The target is thioredoxin from Latilactobacillus: MIQTVTEQNIASFVQTQPLVILDFWADWCAPCRIMTPMITELHEQLADQFGLGTVDVEDQAALAEQYAIQSVPTLLIFKNGQATEKVTGAFPKEKLKRYLDKKIAEM

The starting antibody Fv, with heavy (HC) and light (LC) chains each numbered sequentially: VH: QVELVQSGAEVKKPGESLKISCKGSGYTFNTLDDGWVRQAPGKGLEWMGEIDIETSVIEYSPSFQGQVTISADKSISTAYLQWSSLKASDTAMYYCARETINEGTYAYWGQGTLVTVSS VL: DIALTQPASVSGSPGQSITISCTGTSSDIEGFSGVSWYQQHPGKAPKLMIYENSKRPSGVSNRFSGSKSGNTASLTISGLQAEDEADYYCSSVGLYTSEYVFGGGTKLTVL

Here is the predicted structure of the unmutated complex.
């Protein structure tokens, strides 16, 4: 299940698994219409190996500011509850999967 | 810092085979694919294809599919571009380039390998 | 066919600003990771100047800026200097093909 993330639940959500990824998106973002379904499908394929949350930057401007999210789509990578890197832009599914497999292997 | 070092210039005749190399060094954590880009004398940049050195997954430009072979040896962080039978029209500068997750494009480039094919 | 169209040449005088355009289909301009720009001096490898439409790599002068409007990306060089004389290429990764495309290139002459 994919968690909708807000200021109120982010602190607990990023602690739910060793690897958690937050997908920052917006309705006006054309690449997000490709990236969000793609990361969702990969989450289903790699179930239980990372947590996936979505952050609507229009609703959650404070979270976007807090993590210096300056463009969408952006994936924010949390390892053991701590943000470690940002991935901006959209990628072909196989490239993104290879990147995620590497993140999972680092855990 | 990532560095890409290519093999030296080649002077060949039509019909000969050739394999050129691109050896990477530096960190590979944020690396996606290594690409090959052709530039004929006085012409623009043409994407030939790319390879993930870790998995050997290859994508070719339709224009170069069947014309060249892209390969890699991950044990030495090296990508290869090869021809089984060179043509005069293969005369060009060949660059390798490394795609990174953070830039989403070819952020690092090798120095180029000049291939000259003439009678 | 060249999917991204650039003017063949542009020129400017030292100190001026110039803009190089890059026009393509919506799927190429809105490609994966946006539009990138490369500078190439004669005999040298291309150098990444702009990625994701408007971001500069570390070490690239803020005289170089990128933007996008509709199906056109633009590279603007302000405070033009003699060393800016080079070829400039736009590039993207098509949304449906996942293939890299380069524009035809623009020769910038500094007069």
């Amino acid at each position: 299940m994919i968690q909708t993330v807000t200021e109120q639940n982010i602190a607990s959500f990023v602690q739910t698994q060793p690897l958690v990824i937050l997908d920052f998106w917006a309705d006006w973002c054309a690449p997000c219409r490709i990236m969000t379904p793609m990361i969702t499908e990969l989450h289903e394929q790699l179930a239980d190996q990372f947590g996936l949350g979505t952050v609507d930057v229009e609703d959650q401007a404070a979270l976007a500011e807090q993590y210096a999210i300056q463009s969408v789509p952006t994936l924010l990578i949390f390892k053991n509850g701590q943000a470690t890197e940002k991935v901006t832009g959209a990628f072909p599914k196989e490239k993104l999967k290879r990147y995620l497999d590497k993140k999972i292997a680092e855990m | 810092q990532v560095e890409l070092v290519q093999s030296g210039a080649e002077v060949k005749k039509p019909g000969e085979s050739l394999k050129i190399s691109c050896k990477g060094s530096g960190y590979t954590f944020n690396t996606l694919d290594d690409g090959w880009v052709r530039q004929a004398p006085g012409k623009g940049l043409e994407w030939m294809g790319e390879i993930d050195i870790e998995t050997s997954v290859i994508e070719y430009s339709p224009s170069f599919q069947g014309q060249v072979t892209i390969s890699a040896d991950k044990s030495i962080s090296t990508a290869y571009l090869q021809w089984s039978s060179l043509k005069a029209s293969d005369t060009a500068m060949y660059y390798c380039a490394r795609e990174t997750i953070n830039e989403g494009t070819y952020a690092y480039w090798g120095q180029g390998t000049l291939v000259t094919v003439s009678s | 066919d060249i999917a991204l169209t650039q003017p063949a040449s542009v020129s400017g005088s030292p100190g001026q600003s110039i803009t190089i355009s890059c026009t393509g289909t919506s799927s190429d301009i809105e490609g994966f990771s946006g539009v990138s720009w490369y500078q190439q001096h004669p005999g040298k490898a291309p150098k990444l100047m702009i990625y994701e439409n408007s971001k500069r790599p570390s070490g690239v002068s803020n005289r170089f800026s990128g933007s996008k409007s509709g199906n056109t990306a633009s590279l603007t060089i302000s405070g033009l200097q003699a060393e800016d004389e080079a070829d400039y290429y736009c590039s993207s990764v098509g949304l449906y093909t996942s293939e890299y495309v380069f524009g035809g290139g623009t020769k910038l002459t500094v007069l």

All structures here are computed, and every effect on binding is predicted from them rather than measured.

Q: LC I29, in CDR-L1, has no stable contact with the target. Explain whether the LC I29V variant gains or loses predicted affinity compared with the starting design.

A: It gains a great deal of predicted affinity and is carried forward. Valine makes no stable contact either, but LC L95 now packs against target A90 and F91, and LC E52 against target G89, while HC L32 and LC F32 lose packing. The smaller side chain may let the loops settle differently.

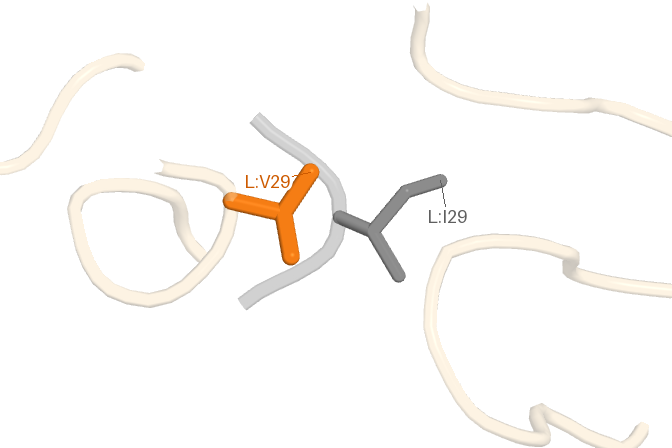
LC I29V, with the old binder overlaid on the new pose, the old side chain gray and the new orange; target residues, elsewhere blue, are too distant to appear. Throughout, dashed lines are the polar contacts of just the one model drawn; only those that persist from model to model count as bonds in the text.

Q: HC E50, in CDR-H2, forms a salt bridge with target K95. True or false: HC E50W would cost the binder some predicted binding.

A: True, predicted binding is lost, and glutamate stays. Tryptophan lies against target R98 but cannot pair with the lysine's charge, which probably matters more.

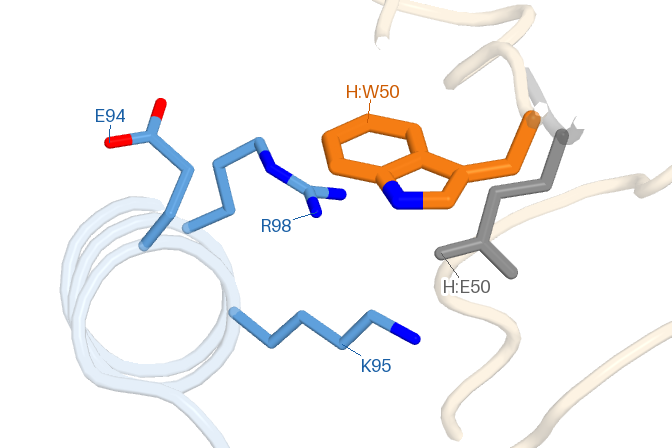
HC E50W beside target E94, K95 and R98.

Q: HC F29, in CDR-H1, now lacks a lasting target contact, and LC V93, in CDR-L3, rests on target P92. Please excuse the basic question, but what does HC F29S/LC V93L do to affinity?

A: It raises predicted affinity, and both replacements are kept. Serine grazes target Y99, K103 and E106, while leucine stays on P92. HC E54 and T55 gain packing with target K102 and R98, respectively. Leucine may fit the proline more snugly, but either replacement could be responsible.

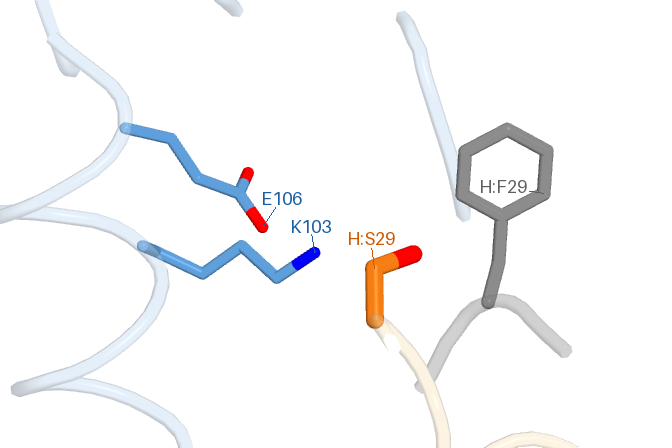
HC F29S near target K103 and E106, with the old binder overlaid on the new pose.

Q: LC L95, in CDR-L3, covers target I34, A90 and F91. Quick sanity check on LC L95W: gain, loss, or wash?

A: A predicted loss, so leucine stays. Tryptophan keeps target I34 and A90 and reaches P31 but gives up F91. LC Y96 also leaves target I34. The rigid ring probably fits this hydrophobic patch less well.

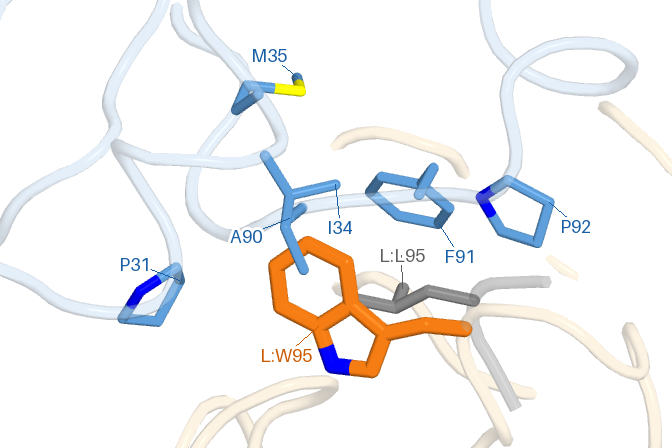
LC L95W among target P31, I34, A90 and F91.

Q: HC V57, in CDR-H2, leans on target R98. True or false: with HC V57W, the binder no longer binds as well as the best design so far.

A: False; it is predicted to bind about as well, and valine stays. Tryptophan touches target E94 as well as R98, while HC T55 loses that arginine. The extra bulk seems tolerated without adding much.

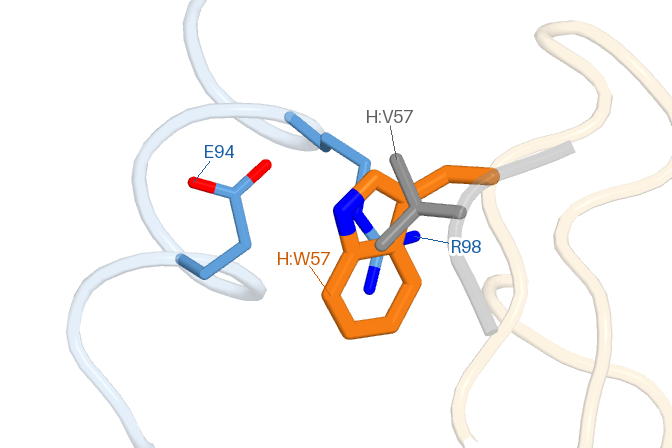
HC V57W beside target E94 and R98.

Q: LC S33, in CDR-L1, only brushes target A90. Explain whether LC S33N gains or loses affinity compared with the best design so far.

A: Neither; predicted affinity is conserved, and serine stays. Asparagine makes the same glancing contact, so probably neither polar side chain contributes much.

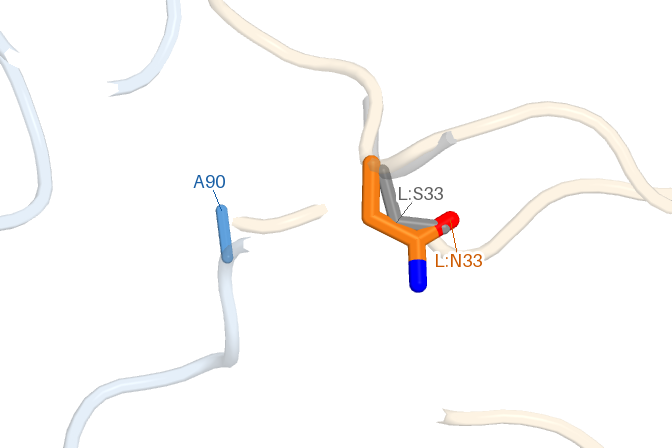
LC S33N beside target A90.

Q: LC L93 sits against target P92. True or false: LC L93W would cost the binder some of its binding.

A: True, and the predicted loss is large, so leucine remains. Tryptophan touches target P92 and K95, while HC E54 and T55 lose their packing on target K102 and R98. A ring much larger than valine or leucine may crowd this spot and shift the target helix away from CDR-H2.

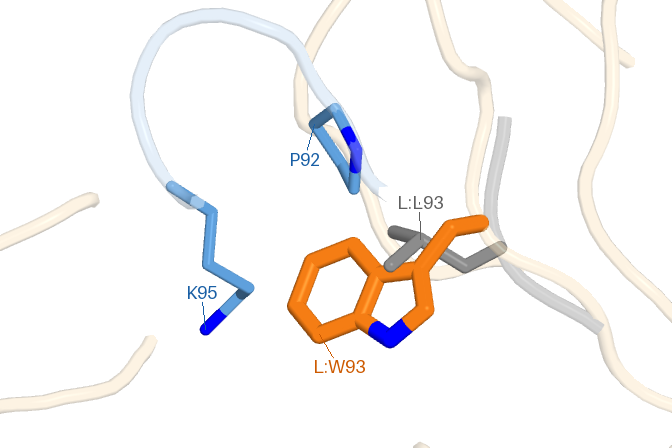
LC L93W beside target P92 and K95.

Q: HC E54, in CDR-H2, touches target K102, and HC I101, in CDR-H3, nestles against target V87, F91 and Y99. Forgive a basic question: what does HC E54D/I101V do to affinity?

A: It raises modelled affinity, and both are carried forward. Aspartate adds a salt bridge to target K102. Valine keeps target V87 and Y99, drops F91 and forms a backbone-to-backbone hydrogen bond with T88, which framework residue LC Y51 now touches too. Shorter side chains may allow a closer approach, though their contributions cannot be separated.

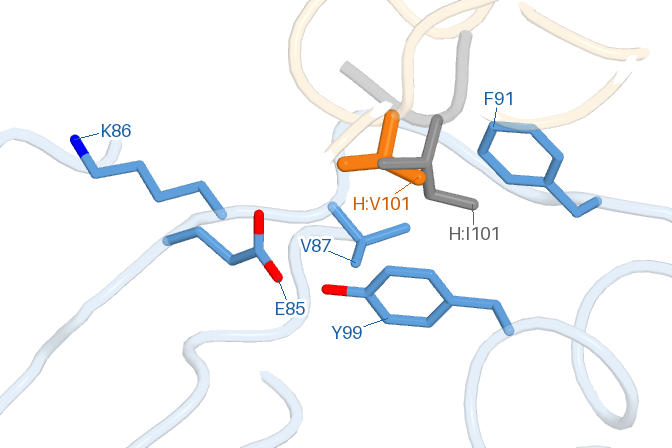
HC I101V near target V87, F91 and Y99.

Q: HC V101 contacts target V87, T88 and Y99. LC E30, in CDR-L1, lies against target A30 and I34 and pairs with R33. Quick check on HC V101I/LC E30G: gain, loss, or wash?

A: A computed loss, and neither is kept. Isoleucine regains target F91, but the hydrogen bonds from HC positions 101 and 102 to target T88 disappear, as does the packing of LC Y51. Glycine has no lasting contact. Poorer strand pairing, a looser CDR-L1 or both could be responsible.

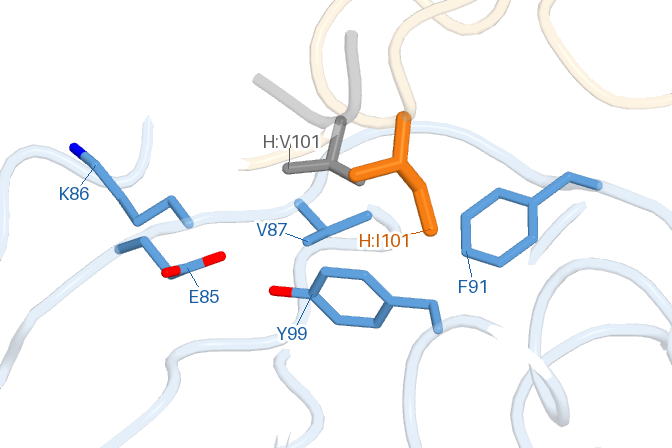
HC V101I near target V87, F91 and Y99.

Q: HC V57 still rests on target R98. True or false: with HC V57Y, the binder no longer binds as well as the best design so far.

A: False; it is expected to bind about as well, and valine remains. Like tryptophan, tyrosine adds target E94 while HC T55 loses target R98, suggesting that aromatic rings here merely trade contacts.

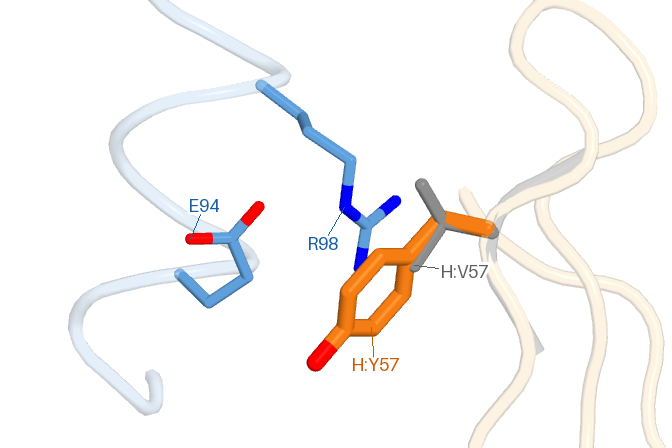
HC V57Y beside target E94 and R98.

Q: HC N30, in CDR-H1, skims target E85, and LC S98, in CDR-L3, touches target P92. Explain whether HC N30T/LC S98N gains or loses affinity.

A: Neither; computed affinity is conserved, and the pair is set aside. Threonine packs against target E85, and asparagine reaches target K95 as well as P92. HC L32 and T55 lose contacts, perhaps offsetting the new ones.

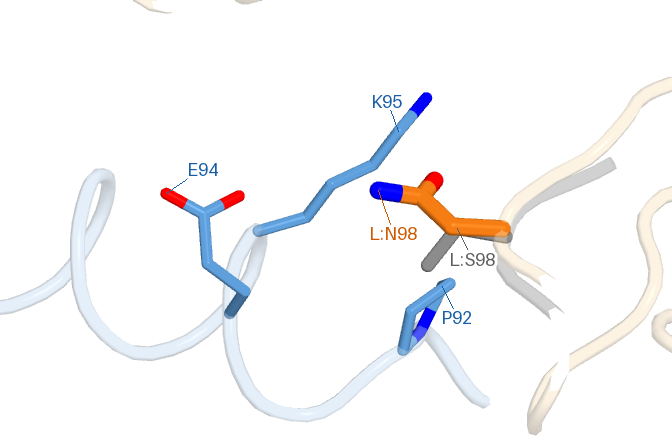
LC S98N beside target P92, E94 and K95.

Q: LC K55, in CDR-L2, lies against target Q70. True or false: LC K55L would cost the binder some of its binding.

A: False; it gains predicted binding and is kept. Leucine touches the same glutamine, so the contacts do not explain the gain. It may supply similar packing without the cost of drawing a charge partly out of water.

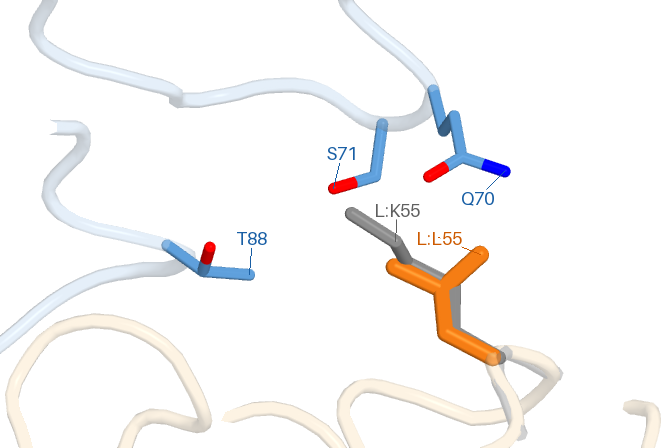
LC K55L near target Q70, S71 and T88.

Q: LC E30 engages target A30, R33 and I34, and LC L95 covers target I34, A90 and F91. Pardon the simple question, but what does LC E30D/L95M do to affinity?

A: It leaves predicted affinity about the same, and neither is adopted. Aspartate loses the glutamate's contacts, salt bridge included, and methionine trades target I34 for P92. A flexible hydrophobic chain seems to suit this patch better than tryptophan, although the two replacements could mask each other.

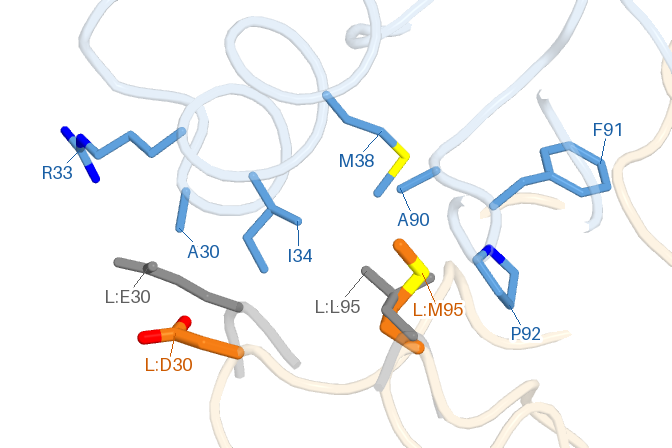
LC E30D/L95M with target A30, R33, I34, A90, F91 and P92.

Q: HC N102, in CDR-H3, hydrogen-bonds through its backbone to target T88, while LC N53, in CDR-L2, has no regular target partner. Quick sanity check on HC N102S/LC N53V: gain, loss, or wash?

A: A predicted wash, so both asparagines stay. Valine finds no partner either, and serine preserves the hydrogen bond, presumably because it needs only the main chain.

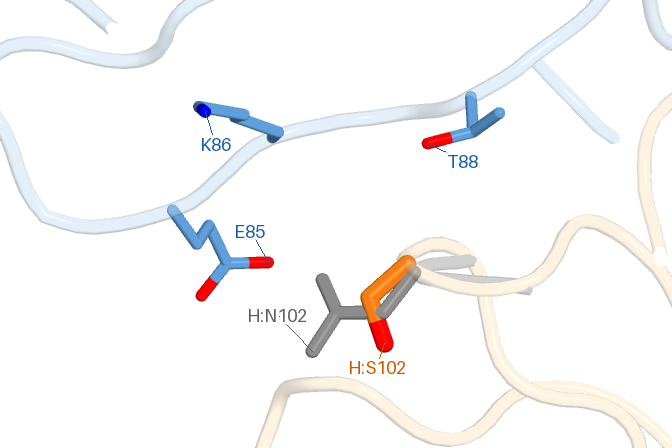
HC N102S near target E85, K86 and T88.

Q: HC N102 has that backbone bond to target T88, and LC T97, in CDR-L3, has no persistent contact. True or false: with HC N102S/LC T97I, the binder falls behind the best design so far.

A: False; modelled binding is about as good, and neither is carried forward. The hydrogen bond survives again, and isoleucine apparently finds no target surface to cover.

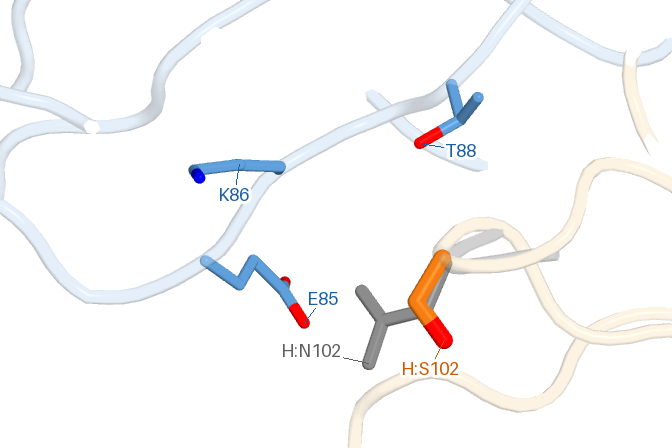
HC N102S beside target E85, K86 and T88.

Q: LC E30 still touches target A30 and I34 and forms a salt bridge with R33. Explain whether LC E30M gains or loses affinity compared with the best design so far.

A: Neither; predicted affinity is conserved, and glutamate stays. Methionine holds none of those contacts, but LC F32 takes over target A30 and I34, and HC S29 hydrogen-bonds to target E85. The salt bridge thus seems dispensable, so the predicted loss with HC V101I/LC E30G more likely comes from isoleucine or from glycine's flexibility.

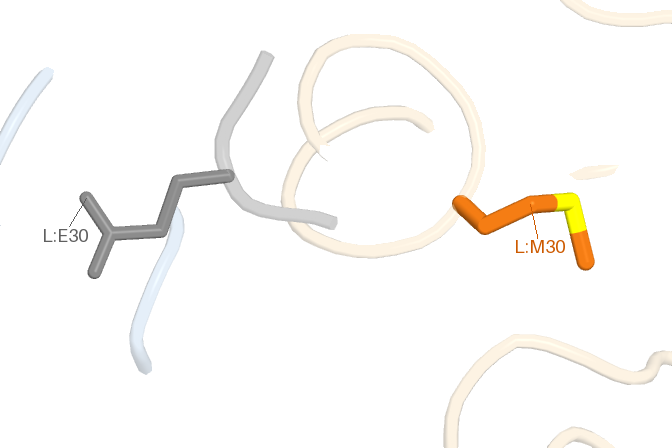
LC E30M, with the old binder overlaid on the new pose and no target residue near enough to show.

The best design overall carries HC F29S/E54D/I101V and LC I29V/K55L/V93L, and is predicted to bind far better than the start: VH: QVELVQSGAEVKKPGESLKISCKGSGYTSNTLDDGWVRQAPGKGLEWMGEIDIDTSVIEYSPSFQGQVTISADKSISTAYLQWSSLKASDTAMYYCARETVNEGTYAYWGQGTLVTVSS VL: DIALTQPASVSGSPGQSITISCTGTSSDVEGFSGVSWYQQHPGKAPKLMIYENSLRPSGVSNRFSGSKSGNTASLTISGLQAEDEADYYCSSLGLYTSEYVFGGGTKLTVL

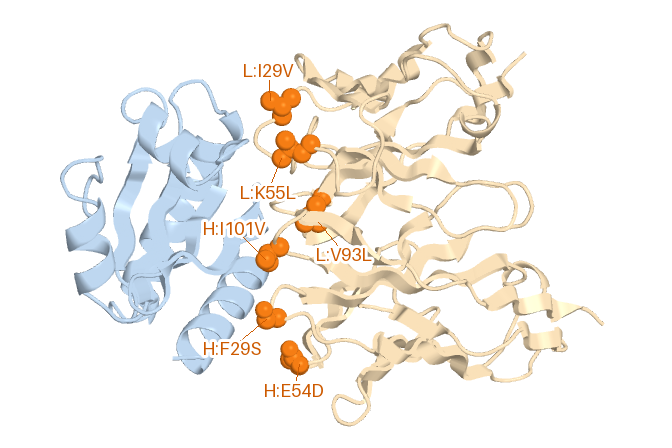
The final complex, with the target pale blue, the binder pale orange and side chains that differ from the start as orange spheres.

Against this target, the predictions favor acidic side chains facing the basic helix: HC D33, E50, D52, D54 and E99 form salt bridges across target K95, R98 and K102. Along the target strand, they favor a compact HC V101 against V87, with the backbone of HC positions 101 and 102 bonding to target T88. Medium-sized aliphatic side chains suit the nonpolar surface, with LC L93 on target P92, LC L95 on target I34, A90 and F91, and HC L32 on target F91 and Y99. Two preferences rest on single replacements: valine at LC 29, which seems to act indirectly, and leucine at LC 55, beside target Q70.

The predictions disfavor tryptophan at HC 50, LC 95 and especially LC 93, as well as isoleucine at HC 101 combined with glycine at LC 30. Aromatic rings at HC 57 and hydrophobic replacements at LC 53 and 97 appear tolerated but bring no predicted gain.